# Mutating the interface of a minibinder to a Roseicyclus methyltransferase family protein

The target, a methyltransferase family protein from Roseicyclus, possibly one domain of it: MEIRVQTSTATQHGRYLPIFIDAKANYASAPARILSFGCSTGVETETLSGVWPDAVIEGVEINDEVRAMAIETYPHRRFFPPSDLAGQYDLVTAMSVLCSWPEKSYGILDYGIFVEACKSIDRCLKPGGLLICYNYTYSPLNVLTDYEALPGNSYGPNYVASRAPDGTNLRAFFSTVYFRKPS

The starting design, a 91-residue minibinder: MKIKVEVEDPDGSVTITAEASDKEINGKKMALVRIGDDLEVLVPQTKAERLIVKVLNASSSPSEFVDDAVEILENDPAIPREDYEILKYRR

The predicted pose of the binder on its target:
């Protein structure tokens, strides 16, 4: 099952910056290793390096052609297919990669795909590590049941359409974007 | 912090909300969780989403949300009895 990944444009560079700045101030002052989960063409990794300039930043992207563009653009970073993901990270970001798009061509994110993505994140996130997850169809706490949701600002005008695991439409807004893995 | 869930089905609808409260219990900043008109509870802000997600997963219909929320609070070791306060409970 394929994880849906959203491609950022050059005009979207830094669109998540307030979320990352607040994470640095409050929850992750100096992560040594950061993973951009579903990194598309890698633009987010540049935003992350601006916030945490001493971090080793890597990306995982399922689409081979998009990943090749990331490798070409940022040859100093490592980008993996999900099958090669084996590292341990202090911080993982999943920005608009666990969501549904209401446009006809994308449909609703399958819950099984969401579960597998959460499990992949959990395997590569160190105990005590931080998950930053923005724009999600299902709350990550459906799978990551022992993570703690940490308070933050409201980071988007976007209404997050949420569903229960059985597909029930909840018309939900969850403002949480920071999730701490237990130590 | 803010959570709002509107569950609509032919037999009725229920709104669940959580908002930051100015109250603290055991040094924890609290959230006020409301389920319809029948339950109001203070829980730690870090536990509000957990409670709501568990309620949504446990219930087969919106009519069960209040009773399921109370059962979860009474049995979830991550939300000890000393860390929450039920302000309103009608069955």
């Amino acid at each position: 099952m394929e994880i849906r990944v959203q491609t950022s444009t050059a005009t979207q560079h830094g669109r998540y910056l307030p979320i990352f700045i607040d994470a640095k101030a409050n929850y992750a002052s100096a992560p040594a290793r950061i993973l951009s989960f579903g990194c598309s063409t890698g633009v987010e990794t540049e935003t992350l390096s601006g916030v945490w300039p001493d971090a080793v930043i890597e990306g995982v992207e399922i689409n081979d052609e998009v990943r090749a563009m990331a490798i070409e653009t940022y040859p100093h970073r490592r980008f993996f297919p999900p099958s090669d993901l084996a590292g341990q990270y202090d911080l993982v970001t999943a920005m608009s990669v666990l969501c549904s798009w209401p446009e006809k061509s994308y449909g609703i994110l399958d819950y099984g795909i969401f579960v597998e993505a959460c499990k992949s994140i959990d395997r590569c996130l160190k105990p005590g590590g931080l998950l930053i997850c923005y724009n999600y169809t299902y709350s990550p706490l459906n799978v990551l049941t022992d993570y703690e949701a940490l308070p933050g600002n409201s980071y988007g005008p976007n209404y997050v359409a949420s569903r229960a695991p059985d597909g029930t439409n909840l018309r939900a807004f969850f403002s949480t974007v920071y999730f701490r893995k237990p130590s | 912090m803010k959570i709002k869930v509107e569950v609509e089905d032919p037999d009725g609808s229920v709104t669940i909300t959580a908002e930051a409260s100015d109250k603290e219990i055991n040094g924890k900043k609290m959230a006020l969780v409301r389920i319809g008109d029948d339950l109001e509870v203070l829980v730690p802000q870090t536990k509000a989403e957990r409670l709501i997600v568990k309620v949504l997963n446990a219930s087969s219909s919106p009519s069960e949300f209040v009773d399921d929320a109370v059962e979860i609070l009474e049995n979830d070791p991550a939300i000890p009895r000393e860390d929450y306060e039920i302000l309103k409970y009608r069955r």

The site has two parts. In one, the binder's first strand pairs with the target around Arg171 to Ser175, with binder Ile3 and Val5 resting against target Phe174. In the other, the binder's first helix lies over target Leu141, Asn142 and Phe174, reaching Ser139, Thr145 and Glu148 in nearby loops.

All structures and effects described here come from prediction, and no binding has been measured. Each mutant is made from, and compared with, the best design so far, called the template.

## 1. p.Glu6Ile + p.Glu49Leu + p.Arg50Ile

This mutant is predicted to bind far worse than the starting design. In the template, binder Glu6 forms a salt bridge with target Arg171, Glu49 hydrogen-bonds to target Ser139 and Thr176, and Arg50 to the backbone of target Thr145. Aliphatic side chains can make none of these bonds, a plausible reason why no reliable complex emerges, though the separate costs are unknown.

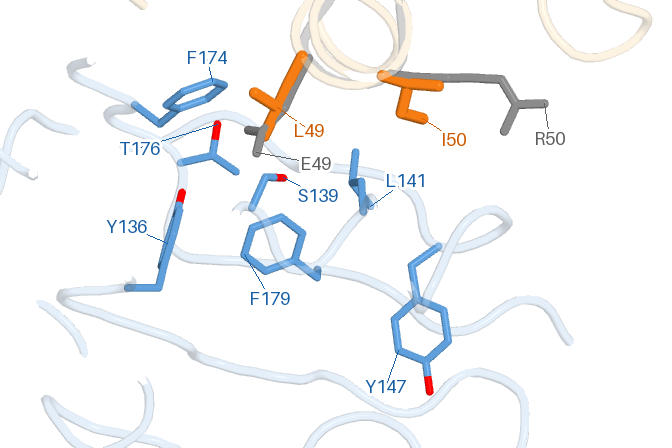
Binder p.Glu49Leu and p.Arg50Ile overlaid on the template's pose near target Ser139, Leu141 and Phe174, with old side chains gray, new ones orange and target residues blue. Here and below, any dashes link polar atoms that lie close in one sampled model; the text follows the consensus of the predictions, so the two can differ.

## 2. p.Lys4Asp + p.Thr46Trp + p.Glu49Met

The predicted effect is strongly negative, and the binder's placement becomes uncertain. Binder Thr46 lies against target Glu148, where tryptophan may be too large. Met49 gives up the polar head of glutamate, and aspartate is a poor strand former for position 4, whose backbone pairs with target Phe173. Any of these could contribute.

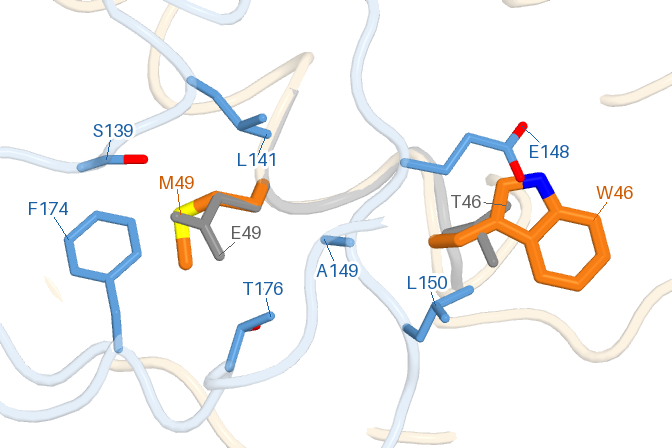
Binder p.Glu49Met and p.Thr46Trp overlaid on the template's pose near target Ser139, Leu141, Glu148 and Phe174.

## 3. p.Lys4Met + p.Arg50Asp

Here too the mutant is predicted to bind much worse, with no dependable pose. Binder Lys4 holds target Phe173 through backbone atoms, which methionine also has. Asp50 is the likelier problem: it is short, reverses the charge and cannot donate a side-chain hydrogen bond to the backbone of target Thr145.

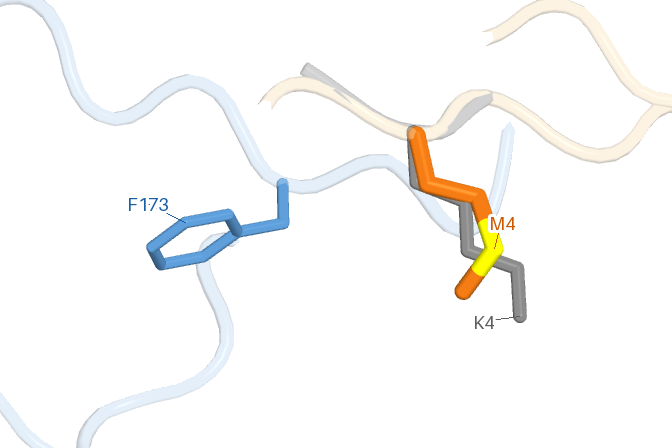
Binder p.Lys4Met overlaid on the template's pose beside target Phe173.

## 4. p.Glu49Gln + p.Arg81Lys

This pair is predicted to bind better and becomes the template. Like the glutamate it replaces, binder Gln49 lies against target Leu141 and Phe174 and hydrogen-bonds to Ser139, but its other partner is now Tyr136 instead of Thr176. A neutral amide probably suits this partly hydrophobic spot, since it keeps hydrogen bonding without the cost of burying a charge. Binder loop position 81 makes no lasting target contact as either residue, so Gln49 is the more plausible cause, although it is not tested alone.

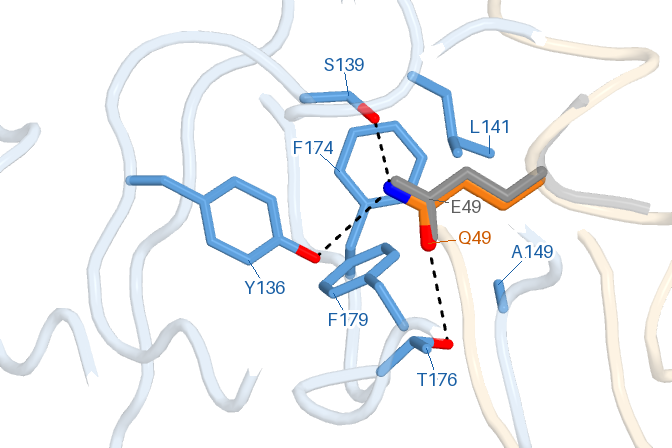
Binder p.Glu49Gln among target Tyr136, Ser139, Leu141, Phe174 and Thr176.

## 5. p.Ile3Val + p.Glu8Lys + p.Gln45Met

The predicted effect is negative. Binder Val3 still meets target Phe174, with a smaller side chain, and position 8 has no stable contact in either this template or the mutant. Met45 packs against target Pro151, which Gln45 only grazes, and binder Gln49 gains contact with target Ala149. However, the hydrogen bonds from binder Thr46 to target Glu148 and from Gln49 to target Tyr136 disappear. The added packing apparently fails to compensate.

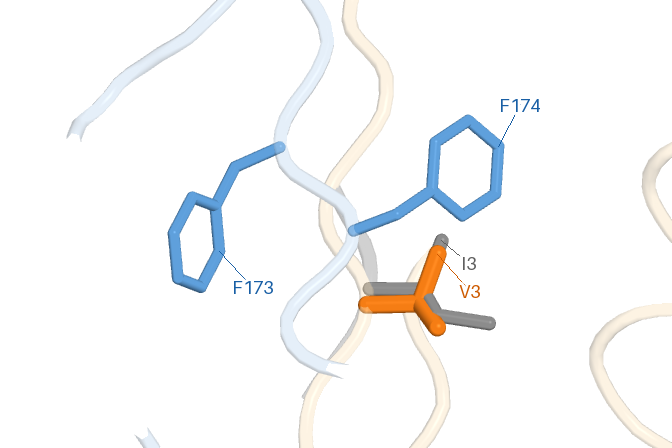
Binder p.Ile3Val beside target Phe173 and Phe174.

## 6. p.Ile3Val + p.Val5Ile + p.Ile52Gln

A large negative effect is predicted. Binder Val5 sits against target Leu170, Ala172 and Phe174, whereas the larger Ile5 retains only Ala172. Val3 stays on Phe174, and helix residue 52, previously without a firm contact, brings a polar glutamine just within reach of that ring. Binder Met1 picks up target Pro151. Together the mutations seem to spoil the hydrophobic fit around Phe174.

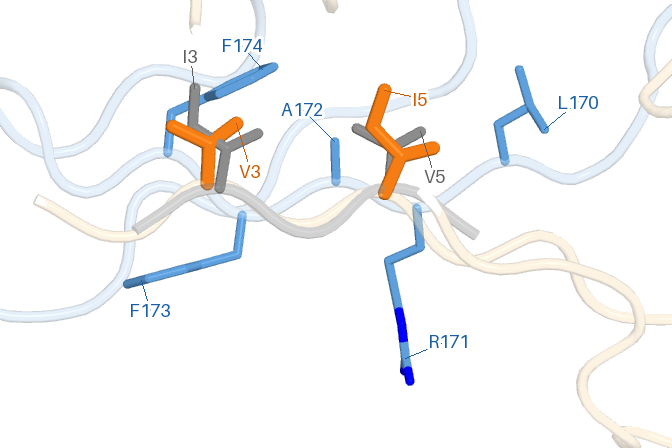
Binder p.Val5Ile and p.Ile3Val along target Leu170 to Phe174.

## 7. p.Gln49Met + p.Arg50Val + p.Val53Ala

The mutant is predicted to bind far worse and cannot be placed with confidence. All three mutations take something from the binder's first helix. Met49 lacks the amide that bonds to target Tyr136 and Ser139, Val50 has no donor for target Thr145, and Ala53 offers less surface than valine to target Leu141 and Asn142.

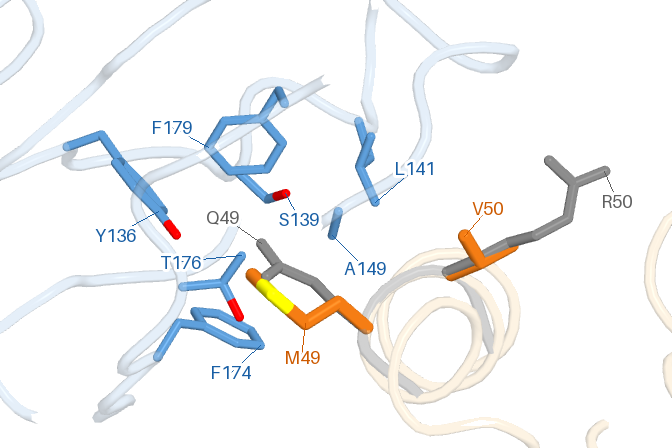
Binder p.Gln49Met and p.Arg50Val overlaid on the template's pose near target Tyr136, Ser139, Leu141 and Phe174.

## 8. p.Lys4Val + p.Thr46Ser

These two mutations have a negative predicted effect. Binder Val4 preserves the backbone pairing with target Phe173. The visible loss is in the helix, where Thr46 both packs against and hydrogen-bonds to target Glu148, while Ser46 only brushes Glu148 and Ala149. Threonine's methyl group may help seat its hydroxyl, but Val4 cannot be ruled out as a cause.

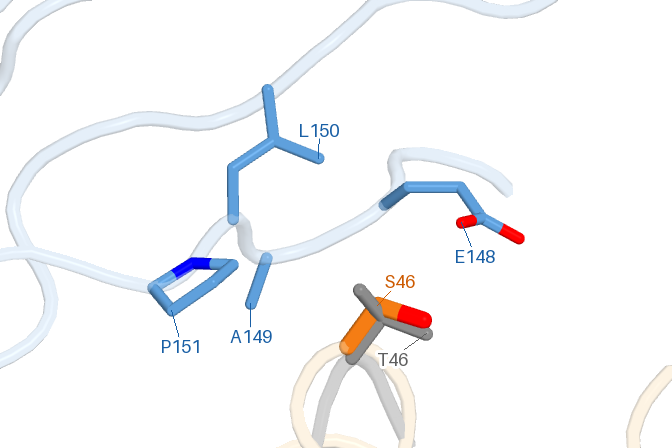
Binder p.Thr46Ser beside target Glu148, Ala149 and Pro151.

## 9. p.Arg50Gln

On its own, this mutation is predicted to make the design bind worse. Binder Gln50 keeps the hydrogen bond to the backbone of target Thr145 and even adds packing against Leu141 and Thr145, but binder Thr46 loses its bond to target Glu148. A donor at position 50 is therefore not sufficient. Arginine's length, or its positive charge in the vicinity of Glu148, may help position this end of the helix.

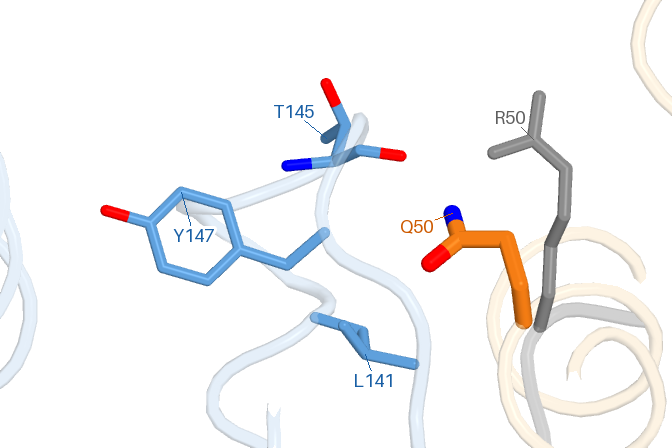
Binder p.Arg50Gln near target Leu141, Thr145 and Tyr147.

## 10. p.Lys2Pro + p.Arg50Glu + p.Leu56Met

The predicted effect is negative and large. Binder Pro2 retains hydrogen bonding to target Ser175 but loses lysine's packing against Phe173. Glu50 makes no bond to target Thr145 and only skims Leu141. Met56 sits more fully on target Leu170 than leucine does, which is evidently not enough. The result fits a preference for arginine at position 50, though Pro2 may share the cost.

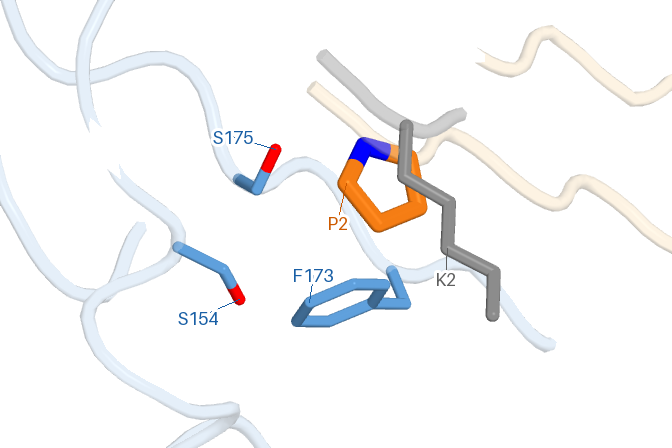
Binder p.Lys2Pro near target Ser154, Phe173 and Ser175.

## 11. p.Lys4Met + p.Glu6Gln + p.Thr46Ser

This combination is predicted to bind worse. Binder Met4 and Gln6 keep their backbone pairing with target Phe173 and Arg171, but neutral Gln6 cannot form the salt bridge to Arg171. The bridge from binder Lys47 to target Glu148 also goes, and these lost charge pairs are the likeliest explanation.

Ser46 keeps both its packing and its hydrogen bond with Glu148 this time, so serine does not always break that contact. Met4 also proves compatible with a defined pose, which adds to the suspicion on Asp50 in mutant 3.

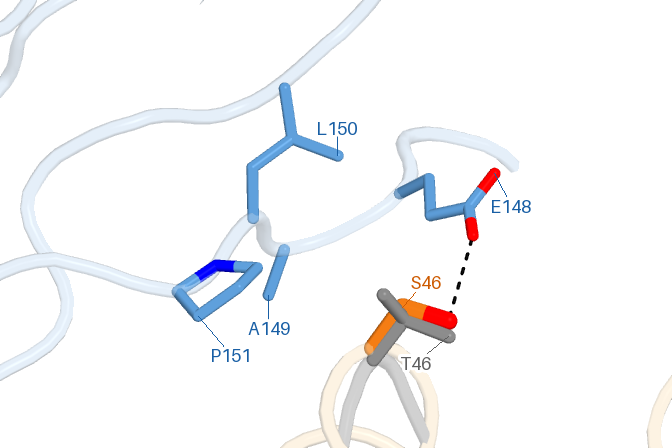
Binder p.Thr46Ser with target Glu148 to Pro151.

## 12. p.Lys4Tyr + p.Glu8Leu + p.Val14Asn

The predicted effect is positive, and all three mutations pass into the template. Binder Tyr4 packs against target Phe173, while its backbone now pairs with Ser175 instead. Leu8, replacing a glutamate that had no steady partner, lies against target Arg171 and pairs with its backbone. This pattern suggests that the strand has slid by two residues. Asn14, in the binder's second strand, stays out of contact, as valine did.

Elsewhere, binder Ile52 and Val53 gain packing on target Phe174 and Ser60 forms a backbone bond with target Asp166, while Gln49 loses target Tyr136. An aromatic ring beside Phe173 and a leucine along the aliphatic stem of Arg171 are both chemically reasonable, but their contributions cannot be separated.

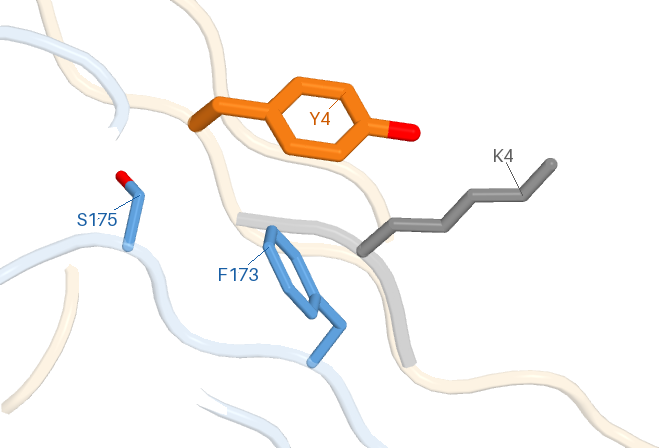
Binder p.Lys4Tyr near target Phe173 and Ser175, with the earlier binder overlaid on the mutant's pose.

## 13. p.Lys47Asn + p.Ser59Tyr

This mutant is predicted to bind much worse, and no trustworthy pose is found. Asparagine removes the charge with which binder Lys47 pairs with target Glu148. Tyrosine adds considerable bulk to a binder loop where Ser59 makes only glancing contact with target Pro165. Either the lost salt bridge or a disturbed loop could be responsible.

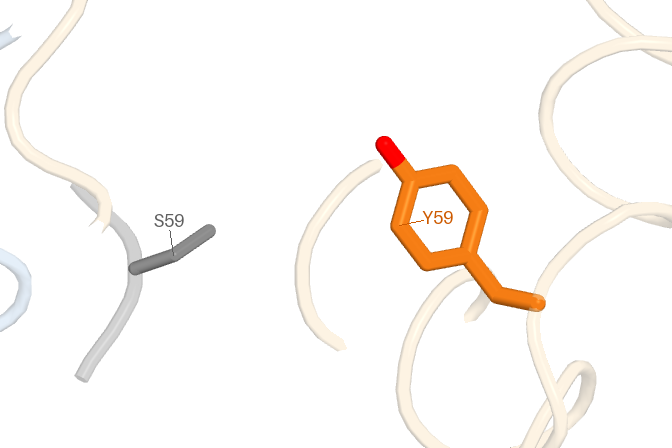
Binder p.Ser59Tyr overlaid on the template's pose, with no target residue close enough to draw.

## 14. p.Ala20Val + p.Phe65Met + p.Glu85Arg

A negative effect is predicted. Binder positions 20 and 85 have no steady target contact before or after, and Met65 loses the faint contact of Phe65 with target Leu170. Yet the pose shifts. Binder Met1 and Gln49 gain contacts with target Thr176, while Tyr4 stops packing on target Phe173, Val53 leaves target Phe174 and Ser60 loses its bond to target Asp166. The mutations may act indirectly, through the binder's own fold.

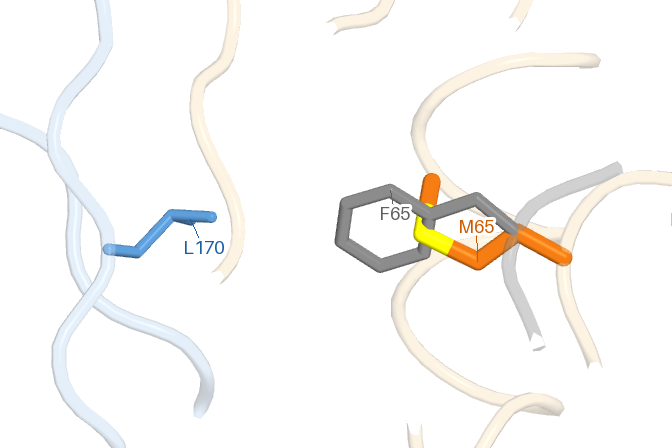
Binder p.Phe65Met with target Leu170.

## 15. p.Leu8Met + p.Arg50Glu

The pair is predicted to bind far worse, with no well-defined complex. Met8 is a fairly conservative replacement for the binder leucine on target Arg171. Glu50 is more suspect, since it removes the donor to target Thr145 and reverses the charge. Every mutant with an acid at position 50 has fared much worse, although each carries other mutations.

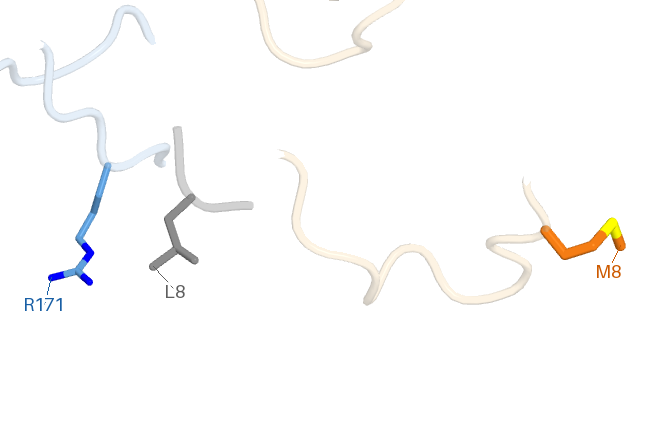
Binder p.Leu8Met overlaid on the template's pose beside target Arg171.

## 16. p.Phe65Met + p.Glu71Ser + p.Glu82Lys

The predicted effect is neutral, so the template is retained. Binder Met65 grazes target Leu170 as phenylalanine does, and positions 71 and 82 remain off the interface. Binder Val53 loses contact with target Leu141 at no evident cost. Since Met65 is tolerated here, the decline of mutant 14 more probably involves Val20 or Arg85.

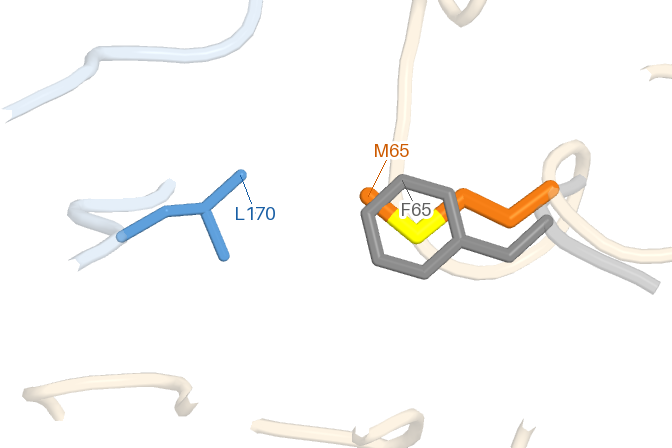
Binder p.Phe65Met beside target Leu170.

## 17. p.Thr17Val

This single mutant is predicted to bind better and is carried forward. Position 17, in the binder's second strand, has no steady target contact as either residue. Even so, binder Tyr4 gains a hydrogen bond to target Tyr159, Val7 packs against target Thr168, and Gln49 recovers its bond to target Tyr136, while Val53 loses target Leu141. Valine favors strands and may steady the binder's sheet, but the contacts do not reveal how the effect is transmitted.

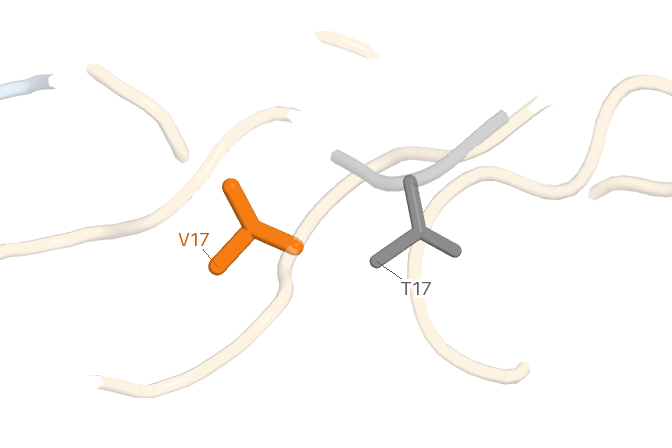
Binder p.Thr17Val, with the earlier binder overlaid on the mutant's pose and no target residue close enough to draw.

## The final design

Mutant 17 is the best overall: MKIYVEVLDPDGSNTIVAEASDKEINGKKMALVRIGDDLEVLVPQTKAQRLIVKVLNASSSPSEFVDDAVEILENDPAIPKEDYEILKYRR

It carries p.Lys4Tyr + p.Glu8Leu + p.Val14Asn + p.Thr17Val + p.Glu49Gln + p.Arg81Lys and is predicted to bind far better than the starting design, with a confidently modelled interface. Its first strand sits in the original register, with binder Tyr4 paired to target Phe173 and Glu6 to Arg171, and Leu8 extends the pairing to Asn169.

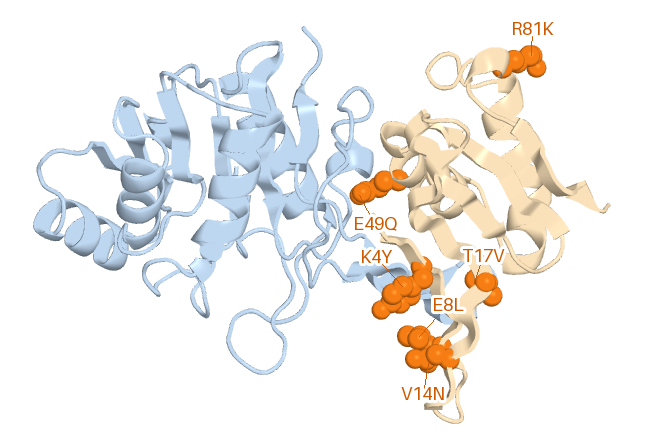
The final complex, with the target pale blue, the binder pale orange and side chains that differ from the start as orange spheres.

## What the target wants from a binder

The predictions favor a binder strand paired along target Asn169 to Ser175. The best version has Lys2 and an aromatic Tyr4 against target Phe173, an acidic Glu6 for Arg171, and a hydrophobic Leu8 over Asn169 to Arg171. Binder Ile3, Ile52 and Val53 cover target Phe174, and a small Ser60 meets target Pro165 and Asp166.

On the helix, they favor polar side chains at specific points: Thr46 and a positive Lys47 for target Glu148, a neutral Gln49 for Tyr136 and Ser139, Arg50 for the Thr145 backbone, and Asn57 for Asn142. Arg50 is supported by a single mutant, as is Val17 away from the interface.

The remaining evidence comes from combined mutations and is less certain. It argues against acidic or aliphatic residues at binder position 50, purely hydrophobic ones at 49, bulky ones at 46 or 59, and removal of the charges at 6 and 47. Extra packing is not predicted to help when the surrounding hydrogen bonds are lost.